Scientist: The target is a ribosomal protein S18 acetylase RimI-like enzyme from Pseudoteredinibacter: MPNRKVHECHLDELNEAHWSLMLMADPDREVISNYLPDCRIFSVNTNGSPIALALLLGAESAYGKKLALSEGEAELINIAVILEQQGKGLAKQLIQHCIEVGRQDGLRSLWIGTGNSSLSQLALYQKMGFRLHHIVPDYFSEYPETIIENGIECLDMLRLQLRFECEVSDVRTEN

The starting antibody Fv, numbered sequentially along each chain, is: VH: EVQLVESGGGLVQPGKSLKLSCEASGFTFSRYAMHWVRQAPGRGLESVAYIRYDGLIKKYADAVKGRFTVSRDNAKNLLFLQMNILKSEDTAMYYCARLLSTDDYWGQGTMVTVSS VL: DIQMTQSPSSLPASLGDRVTINCQASQDLLDALNWYQQKPGKAPKLLIYYVDYLADGVPSRFSGSGSGRDSSFTISSLESEDIGSYYCQQSRQLLFTFGPGTKLEIK

Computed backbone of the complex, before any changes:
């Protein structure tokens, strides 16, 4: 049961603990370094130290354009919880925060990706309203280390999408 | 610590105008959508207005469309509600709020009484 | 707009009772459903978010459940400090809307 408030971090607040979290989700430091400056950064902290982290990337950013995100889209590109705090709803809390931020920002959709081996994440994201959209085969095959989860080799990226029903016509400026 | 402080309430005659203010502190105000929620005495909560973080998108309850205008000054961390053509049914406690389920904040409210 | 209803409107109960409040929406909320407590003279306080997650510092005797259009809120054993009004709120679609409320009173 999560009992911590979500904190939005500035880039200059990040330290070794934040990097350790980001690397749990995406073990490629060069890739993280390319998208991190373009992200909104949300953490849950205990005693001033992050125990969970989420990065939200908008389509209008330089990296979002490189990924070909369409106007009005964003991606939860990195989410991690320290090992001893997993299974306590922290990831759900951060994902929910980003969904609500995106809804109130007027986004049309939100993207998330996970490996084919990440069965608990796949279940979580679908329960939160994300739907399977498509697969990017062999996405992880160029990683230097083989990743095995649940006895399954992590090879493919599963792309999931949450579509907001904000109905763009209903958010027009008045006066 | 996050704080939202409303002001500008009071007694006003029907047909007149009143402008409410909300001063925000303890978070990056310019990055978050804001809401006005009201509660008539002895009644339930009613959303009145929404304004996007940049002030460019606004939504209103049907009961106040055309009469109320929400606005914000991100440089001064201020949220406003301009209430025109006030009616007795607008009598309520007015709350300024940042409505994120995981990080939800409300002000103390400011009372508006519309009475002749 | 998503319309919210709530039942009962008033709920007299005794200390130690299990109490349940129901909420129904005019369309599927995709779990974007929250529960608030309001004590007289105070701003509302979030108790439960996203159907069944307890907010920070909320006692475990509070719980939520539901899916789609239907949700419920339960206090497993009523305590005197739980007296007040309870509101469901949808956060699926702007403008957010609240249920009409349930006034929980000591019998």
């Amino acid at each position: 049961m999560p009992n911590r408030k979500v904190h939005e971090c500035h880039l200059d607040e990040l330290n070794e603990a934040h990097w350790s979290l980001m690397l749990m989700a995406d073990p490629d430091r060069e890739v993280i370094s390319n998208y991190l400056p373009d992200c909104r950064i949300f953490s849950v902290n205990t005693n001033g130290s992050p125990i969970a982290l989420a990065l939200l990337l908008g389509a209008e950013s330089a990296y979002g354009k490189k990924l070909a995100l369409s106007e009005g889209e964003a991606e939860l590109i990195n989410i991690a919880v320290i090992l001893e705090q997993q299974g306590k709803g922290l990831a759900k809390q951060l994902i929910q925060h980003c969904i609500e931020v995106g809804r109130q920002d007027g986004l049309r959709s939100l993207w998330i990706g996970t490996g084919n081996s990440s069965l608990s994440q796949l279940a979580l994201y679908q329960k939160m309203g994300f739907r399977l959209h498509h697969i990017v085969p062999d996405y992880f095959s160029e990683y230097p280390e083989t990743i095995i989860e649940n006895g399954i080799e992590c090879l493919d990226m599963l792309r999931l999408q949450l579509r907001f029903e904000c109905e763009v016509s209903d958010v027009r400026t008045e006066n | 610590e996050v704080q939202l402080v409303e002001s500008g309430g009071g007694l006003v005659q029907p047909g007149k105008s009143l402008k409410l203010s909300c001063e925000a502190s303890g978070f990056t105000f310019s990055r978050y959508a804001m809401h006005w929620v009201r509660q008539a005495p002895g009644r339930g909560l009613e959303s009145v207005a929404y304004i996007r973080y940049d002030g460019l998108i606004k939504k209103y309850a049907d009961a106040v469309k055309g009469r109320f205008t929400v606005s914000r000054d991100n440089a001064k961390n201020l949220l406003f509600l301009q209430m025109n053509i006030l009616k007795s049914e607008d009598t309520a406690m007015y709350y300024c709020a940042r409505l994120l389920s995981t990080d939800d904040y409300w002000g103390q409210g400011t009372m508006v009484t519309v009475s002749s | 707009d998503i319309q919210m209803t709530q039942s009962p409107s008033s709920l007299p109960a005794s200390l130690g009772d299990r109490v349940t409040i129901n909420c129904q929406a005019s369309q599927d909320l995709l779990d974007a459903l929250n529960w608030y407590q309001q004590k007289p003279g105070k701003a509302p306080k979030l108790l439960i978010y996203y159907v069944d997650y307890l907010a920070d510092g909320v006692p475990s005797r509070f719980s939520g459940s539901g899916s789609g259009r239907d949700s419920s809120f339960t206090i497993s054993s009523l305590e005197s400090e739980d007296i007040g009004s309870y509101y469901c709120q949808q956060s699926r679609q702007l403008l957010f809307t609240f249920g009409p409320g349930t006034k929980l009173e000591i019998k």

All structures and binding outcomes here are predictions, with no measurements behind them.

Does heavy R52H+L100N+S101K sacrifice binding strength?

Colleague: Yes, predicted strength falls sharply. In the starting design, our reference, heavy R52 in CDR-H2 hydrogen-bonds to the backbone of target D105. In CDR-H3, heavy L100 rests against target E100 and V101, while heavy S101 hydrogen-bonds to that glutamate. The variant cannot be placed reliably, and no single change can be blamed.

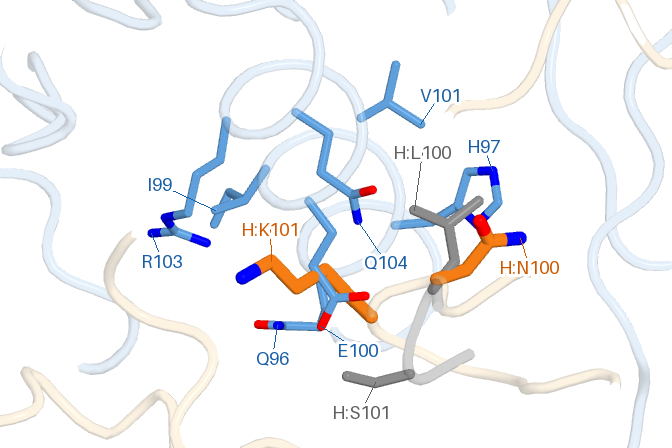
Heavy L100N+S101K laid onto the earlier pose near target E100 and V101, with old side chains gray, new ones orange and target residues blue. These views use one predicted model apiece and draw its polar contacts as dashes; the description keeps to bonds found in a majority of the models.

Scientist: I'm tempted to drop heavy R52K. Would that mean missing a better binder?

Colleague: No, it is predicted to bind about the same, so the reference stays. Lysine still lies against target D105 and bonds to its backbone, suggesting that either long, positive side chain suits this acidic spot. Elsewhere, heavy T102 fits less closely against target H97.

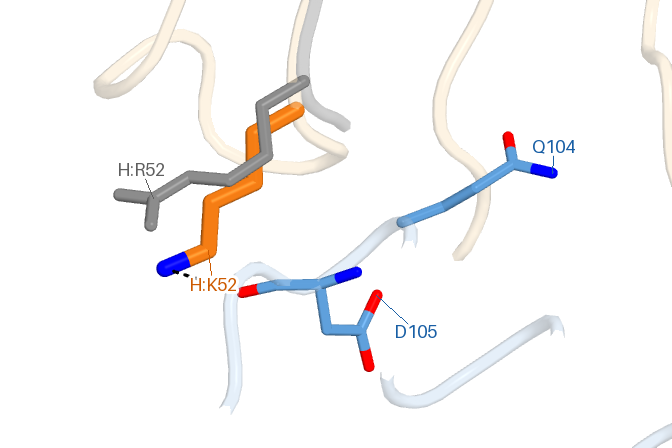
Heavy R52K beside target Q104 and D105.

Scientist: Does heavy Y32E+R52E leave binding intact?

Colleague: No, modelled binding is badly impaired, and no dependable pose emerges. In the reference, heavy Y32 in CDR-H1 hydrogen-bonds to target E8, and heavy R52 meets target D105. Both changes put negative charge near acidic residues, so repulsion is plausible.

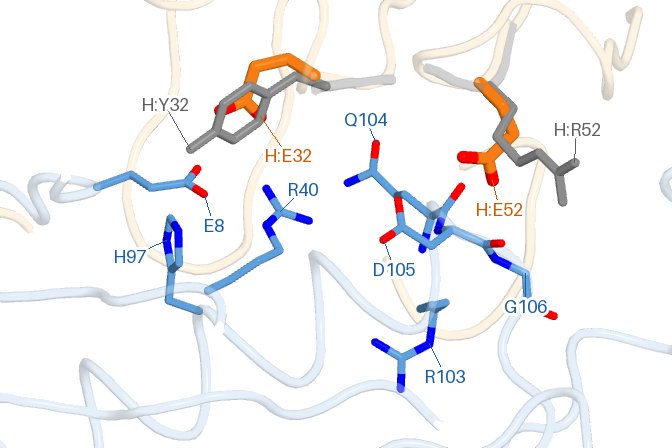
Heavy Y32E+R52E laid onto the earlier pose near target E8 and D105.

Scientist: Would light D56G be expected to raise or lower binding?

Colleague: Lower it, most likely by a lot. Light D56 in CDR-L2 sits against target N3, and with glycine the binder's placement becomes uncertain. Removing the side chain may also loosen the loop, but that contact alone hardly explains so large a drop.

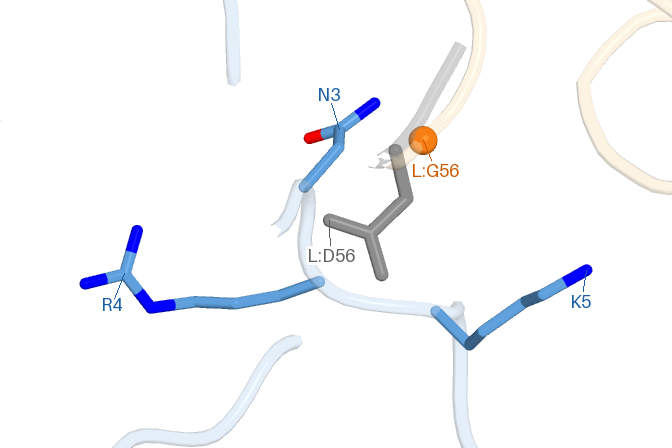
Light D56G near target N3, R4 and K5.

Scientist: Could light D56S+R92K cost the binder some of its grip?

Colleague: Yes, the predicted grip loosens greatly, leaving no trustworthy pose. Light R92 in CDR-L3 has a salt bridge to target E165 and a backbone hydrogen bond to target R103. Lysine keeps the charge, so losing light D56 again is suspect, though this round cannot separate them.

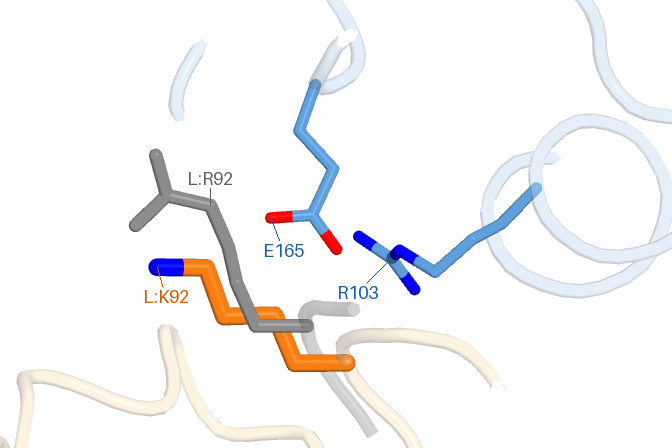
Light R92K with target R103 and E165.

Scientist: Does heavy L100H sacrifice binding strength?

Colleague: Yes, a great deal in the prediction. Leucine nestles against target E100 and V101, whereas histidine yields no convincing arrangement. A polar, rigid ring may be a poor substitute for a branched hydrocarbon here.

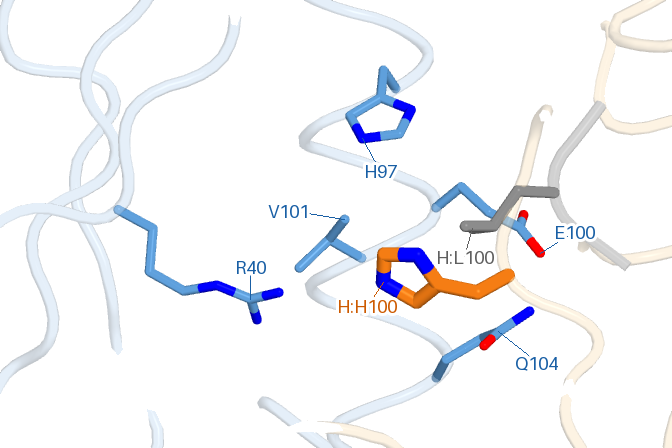
Heavy L100H among target H97, E100 and V101.

Scientist: If I pass over heavy R52K with light L54I+R92F, do I miss a better binder?

Colleague: Yes, keep it; it is predicted to bind better and becomes the reference. Heavy K52 preserves the contacts with target D105. Light F92 gives up the salt bridge to target E165 but keeps its backbone bond to target R103. Light position 54, in CDR-L2, goes from grazing target M1 to grazing N3, and heavy Y32 loses its bond to target E8. These contacts don't explain the gain. Heavy R52K alone is neutral, which points to the light changes or the combination.

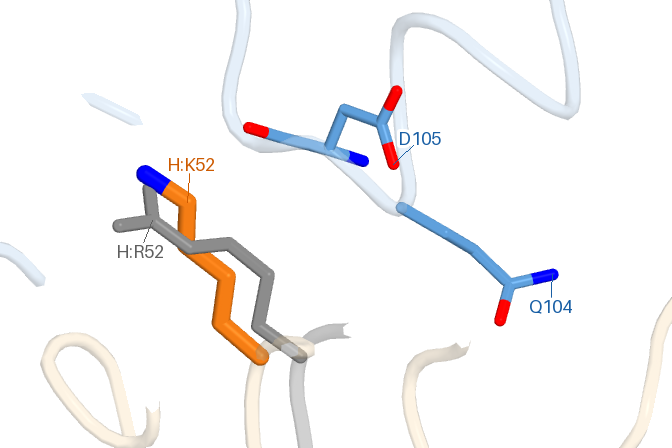
Heavy R52K next to target Q104 and D105.

Scientist: Does heavy R31Y+A33N with light D31Y leave binding intact?

Colleague: No, computed binding suffers severely. Heavy position 31 trades a salt bridge with target E8 for contact with H10, and light position 31 trades one with target K92 for contact with Q96. Where heavy A33 simply touches target Q104, asparagine hydrogen-bonds to that residue's backbone and to target D105. But the binder shifts, breaking hydrogen bonds from heavy H35, S101 and T102 to target Q104, E100 and H97, respectively. The new contacts apparently cannot make up for the disruption.

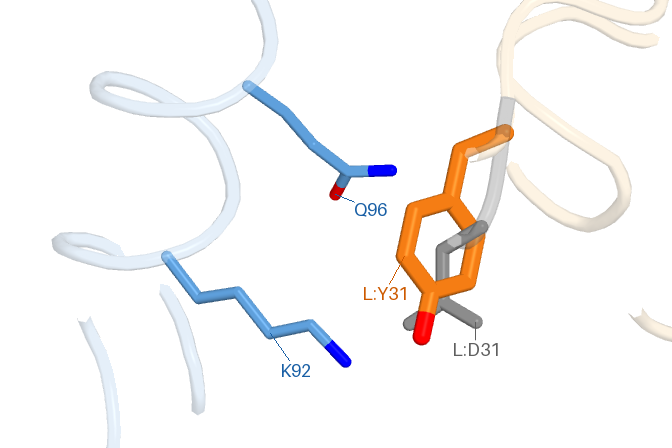
Light D31Y with target K92 and Q96.

Scientist: Relative to the reference, should heavy L100Y with light D31E+A55L raise or lower binding?

Colleague: Lower it, the predictions say. Heavy position 100 moves from target H97 and E100 to V101 and Q104, and light Y50 loses its hydrogen bond to target E100. Light E31 retains the salt bridge to target K92, and light position 55 still only brushes target N3. The bulky tyrosine is the likeliest cause, though it isn't isolated.

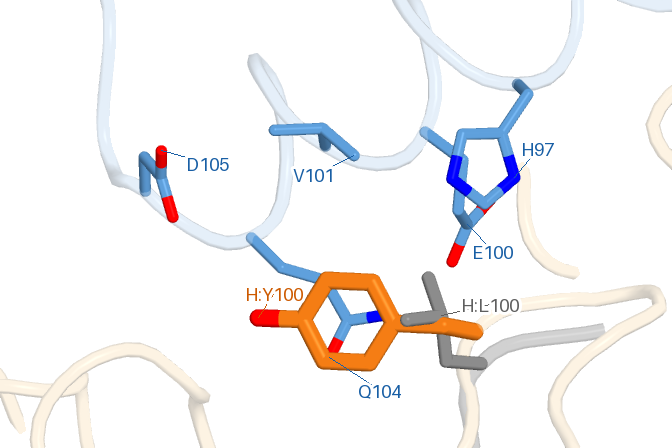
Heavy L100Y among target H97, E100, V101 and Q104.

Scientist: Could heavy K59M+L100F+T102L weaken the grip?

Colleague: Yes, the modelled grip is far weaker, with no clear pose. Methionine cannot reproduce heavy K59's salt bridge to target D170. Leucine lacks the hydroxyl of heavy T102, a residue that hydrogen-bonds to target H97. Phenylalanine puts another ring where heavy L100 meets target H97 and E100. Any of these could contribute.

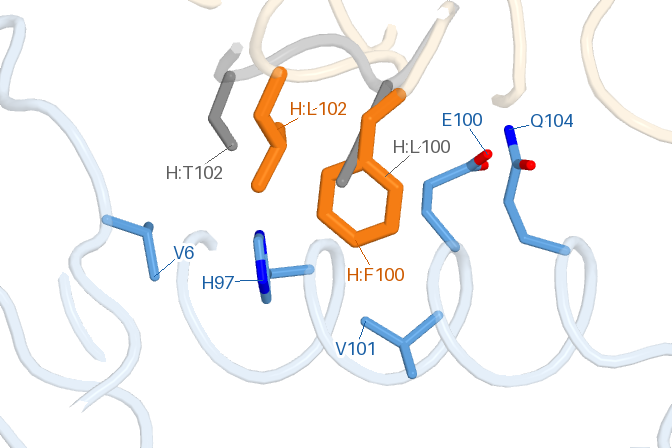
Heavy L100F+T102L near target V6, H97 and E100.

Scientist: Does light Y50Q sacrifice binding strength?

Colleague: Yes, predicted strength declines. This CDR-L2 tyrosine leans on target Q96 and hydrogen-bonds to target E100, while glutamine instead bonds to target Q96. The binder shifts, gaining CDR-H1 contacts with target R40 and E8, but light D31 loses its salt bridge to target K92, and CDR-H3 loses packing against target H97 and V6.

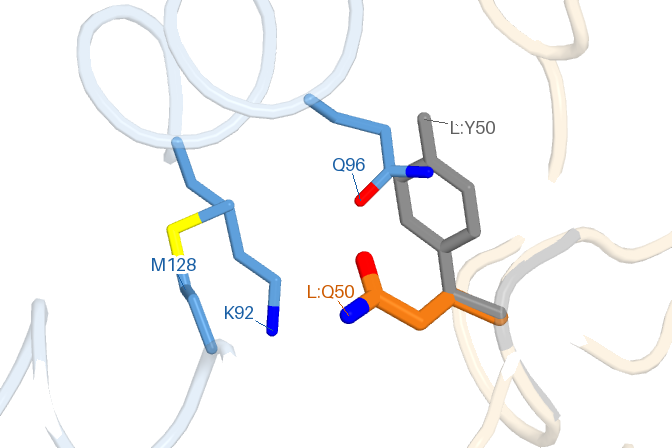
Light Y50Q near target K92, Q96 and M128, with the old binder laid onto the new pose.

Scientist: I'm tempted to drop light Y50I from the panel. Would I miss a better binder?

Colleague: Yes, computed binding improves, and this becomes the reference. Isoleucine lies against target K92 and Q96 without tyrosine's bond to target E100. Elsewhere, heavy Y32 regains its bond to target E8, heavy Y50 settles against target Q104, and light S91 loses its backbone bond to target R103. Taken with glutamine, this suggests that compact, nonpolar packing matters more here than hydrogen bonding.

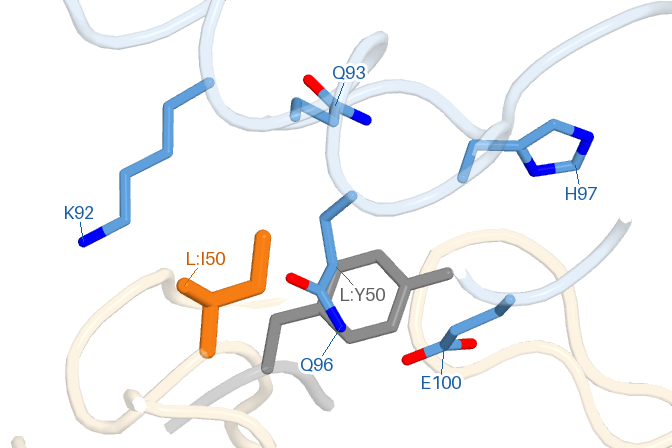
Light Y50I beside target K92, Q96 and E100.

Scientist: Does heavy Y32N+S101N with light F96I leave binding intact?

Colleague: No, it greatly impairs predicted binding. In the reference, heavy Y32 and S101 hydrogen-bond to target E8 and E100, respectively, and light F96 in CDR-L3 presses against target Q104. The variant's placement is too uncertain to read new contacts. Crowding at heavy position 101 or losing the light F96 ring could each matter.

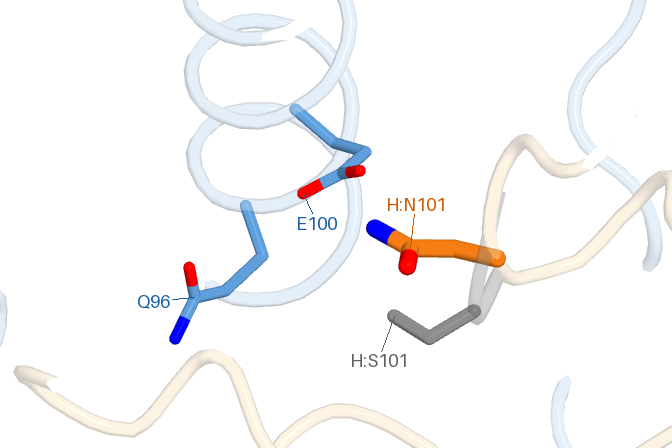
Heavy S101N with target Q96 and E100.

Scientist: Would you expect heavy Y32A+L56G to raise or lower binding?

Colleague: Raise it, according to the prediction, so it becomes the reference. Heavy Y32's bond to target E8 disappears, as does the glancing contact of heavy L56, in CDR-H2, with target R172. Neither replacement touches the target consistently. Meanwhile, heavy S101 trades a hydrogen bond to target E100 for packing against H97, and heavy T102 trades its bond to target H97 for contacts with K5. Smaller side chains may let the loops resettle, but neither change can be credited alone.

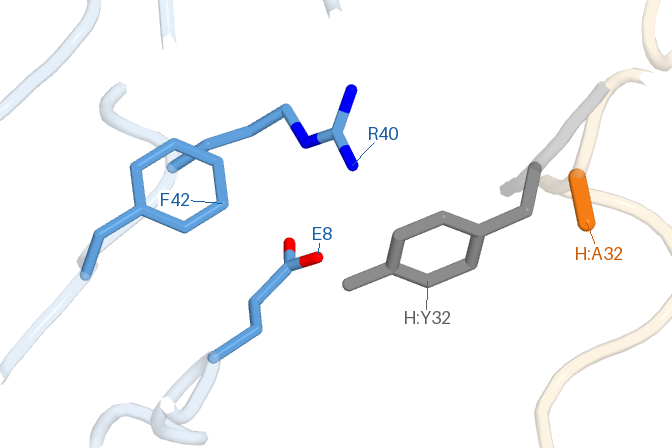
Heavy Y32A near target E8, R40 and F42.

Scientist: Which design is best overall?

Colleague: The one carrying heavy Y32A+R52K+L56G and light Y50I+L54I+R92F. It has a confidently modelled interface and is predicted to bind far better than the start: VH: EVQLVESGGGLVQPGKSLKLSCEASGFTFSRAAMHWVRQAPGRGLESVAYIKYDGGIKKYADAVKGRFTVSRDNAKNLLFLQMNILKSEDTAMYYCARLLSTDDYWGQGTMVTVSS VL: DIQMTQSPSSLPASLGDRVTINCQASQDLLDALNWYQQKPGKAPKLLIYIVDYIADGVPSRFSGSGSGRDSSFTISSLESEDIGSYYCQQSFQLLFTFGPGTKLEIK

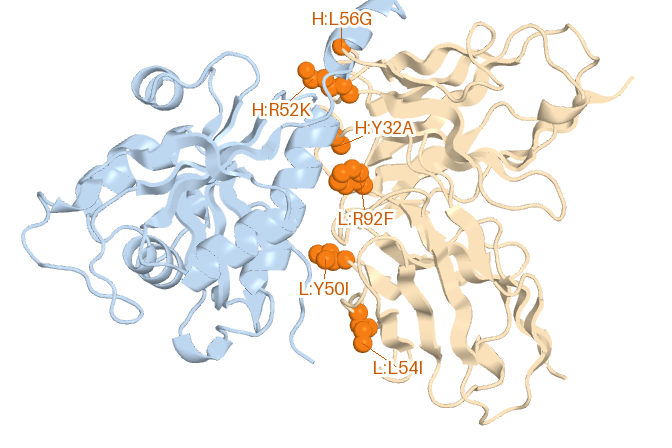
The whole final complex, with the target pale blue, the binder pale orange and side chains that differ from the start as orange spheres.

Scientist: So what does this target want from a binder?

Colleague: The predictions favor surrounding target Q104, with hydrogen bonds from heavy H35, Y50 and the L99 backbone, and packing from small heavy A33 and nonpolar light L94 and F96. Next door, target D105 suits arginine or lysine at heavy 52, while the backbone of light 91 and 92 holds target R103.

Along the target helix from K92 to V101, they favor branched, nonpolar side chains: leucine at heavy 100 and isoleucine at light 50. The best design also keeps an acid at light 31 facing target K92, small polar residues at heavy 101 and 102, and heavy D103 paired with target K5. Heavy 32 and 56 can be small.

They argue against histidine at heavy 100, glutamine at light 50 and glycine at light 56. Less certainly, because those changes come in combinations, they also discourage other rings at heavy 100, larger residues at heavy 101, and acids facing target E8 and D105.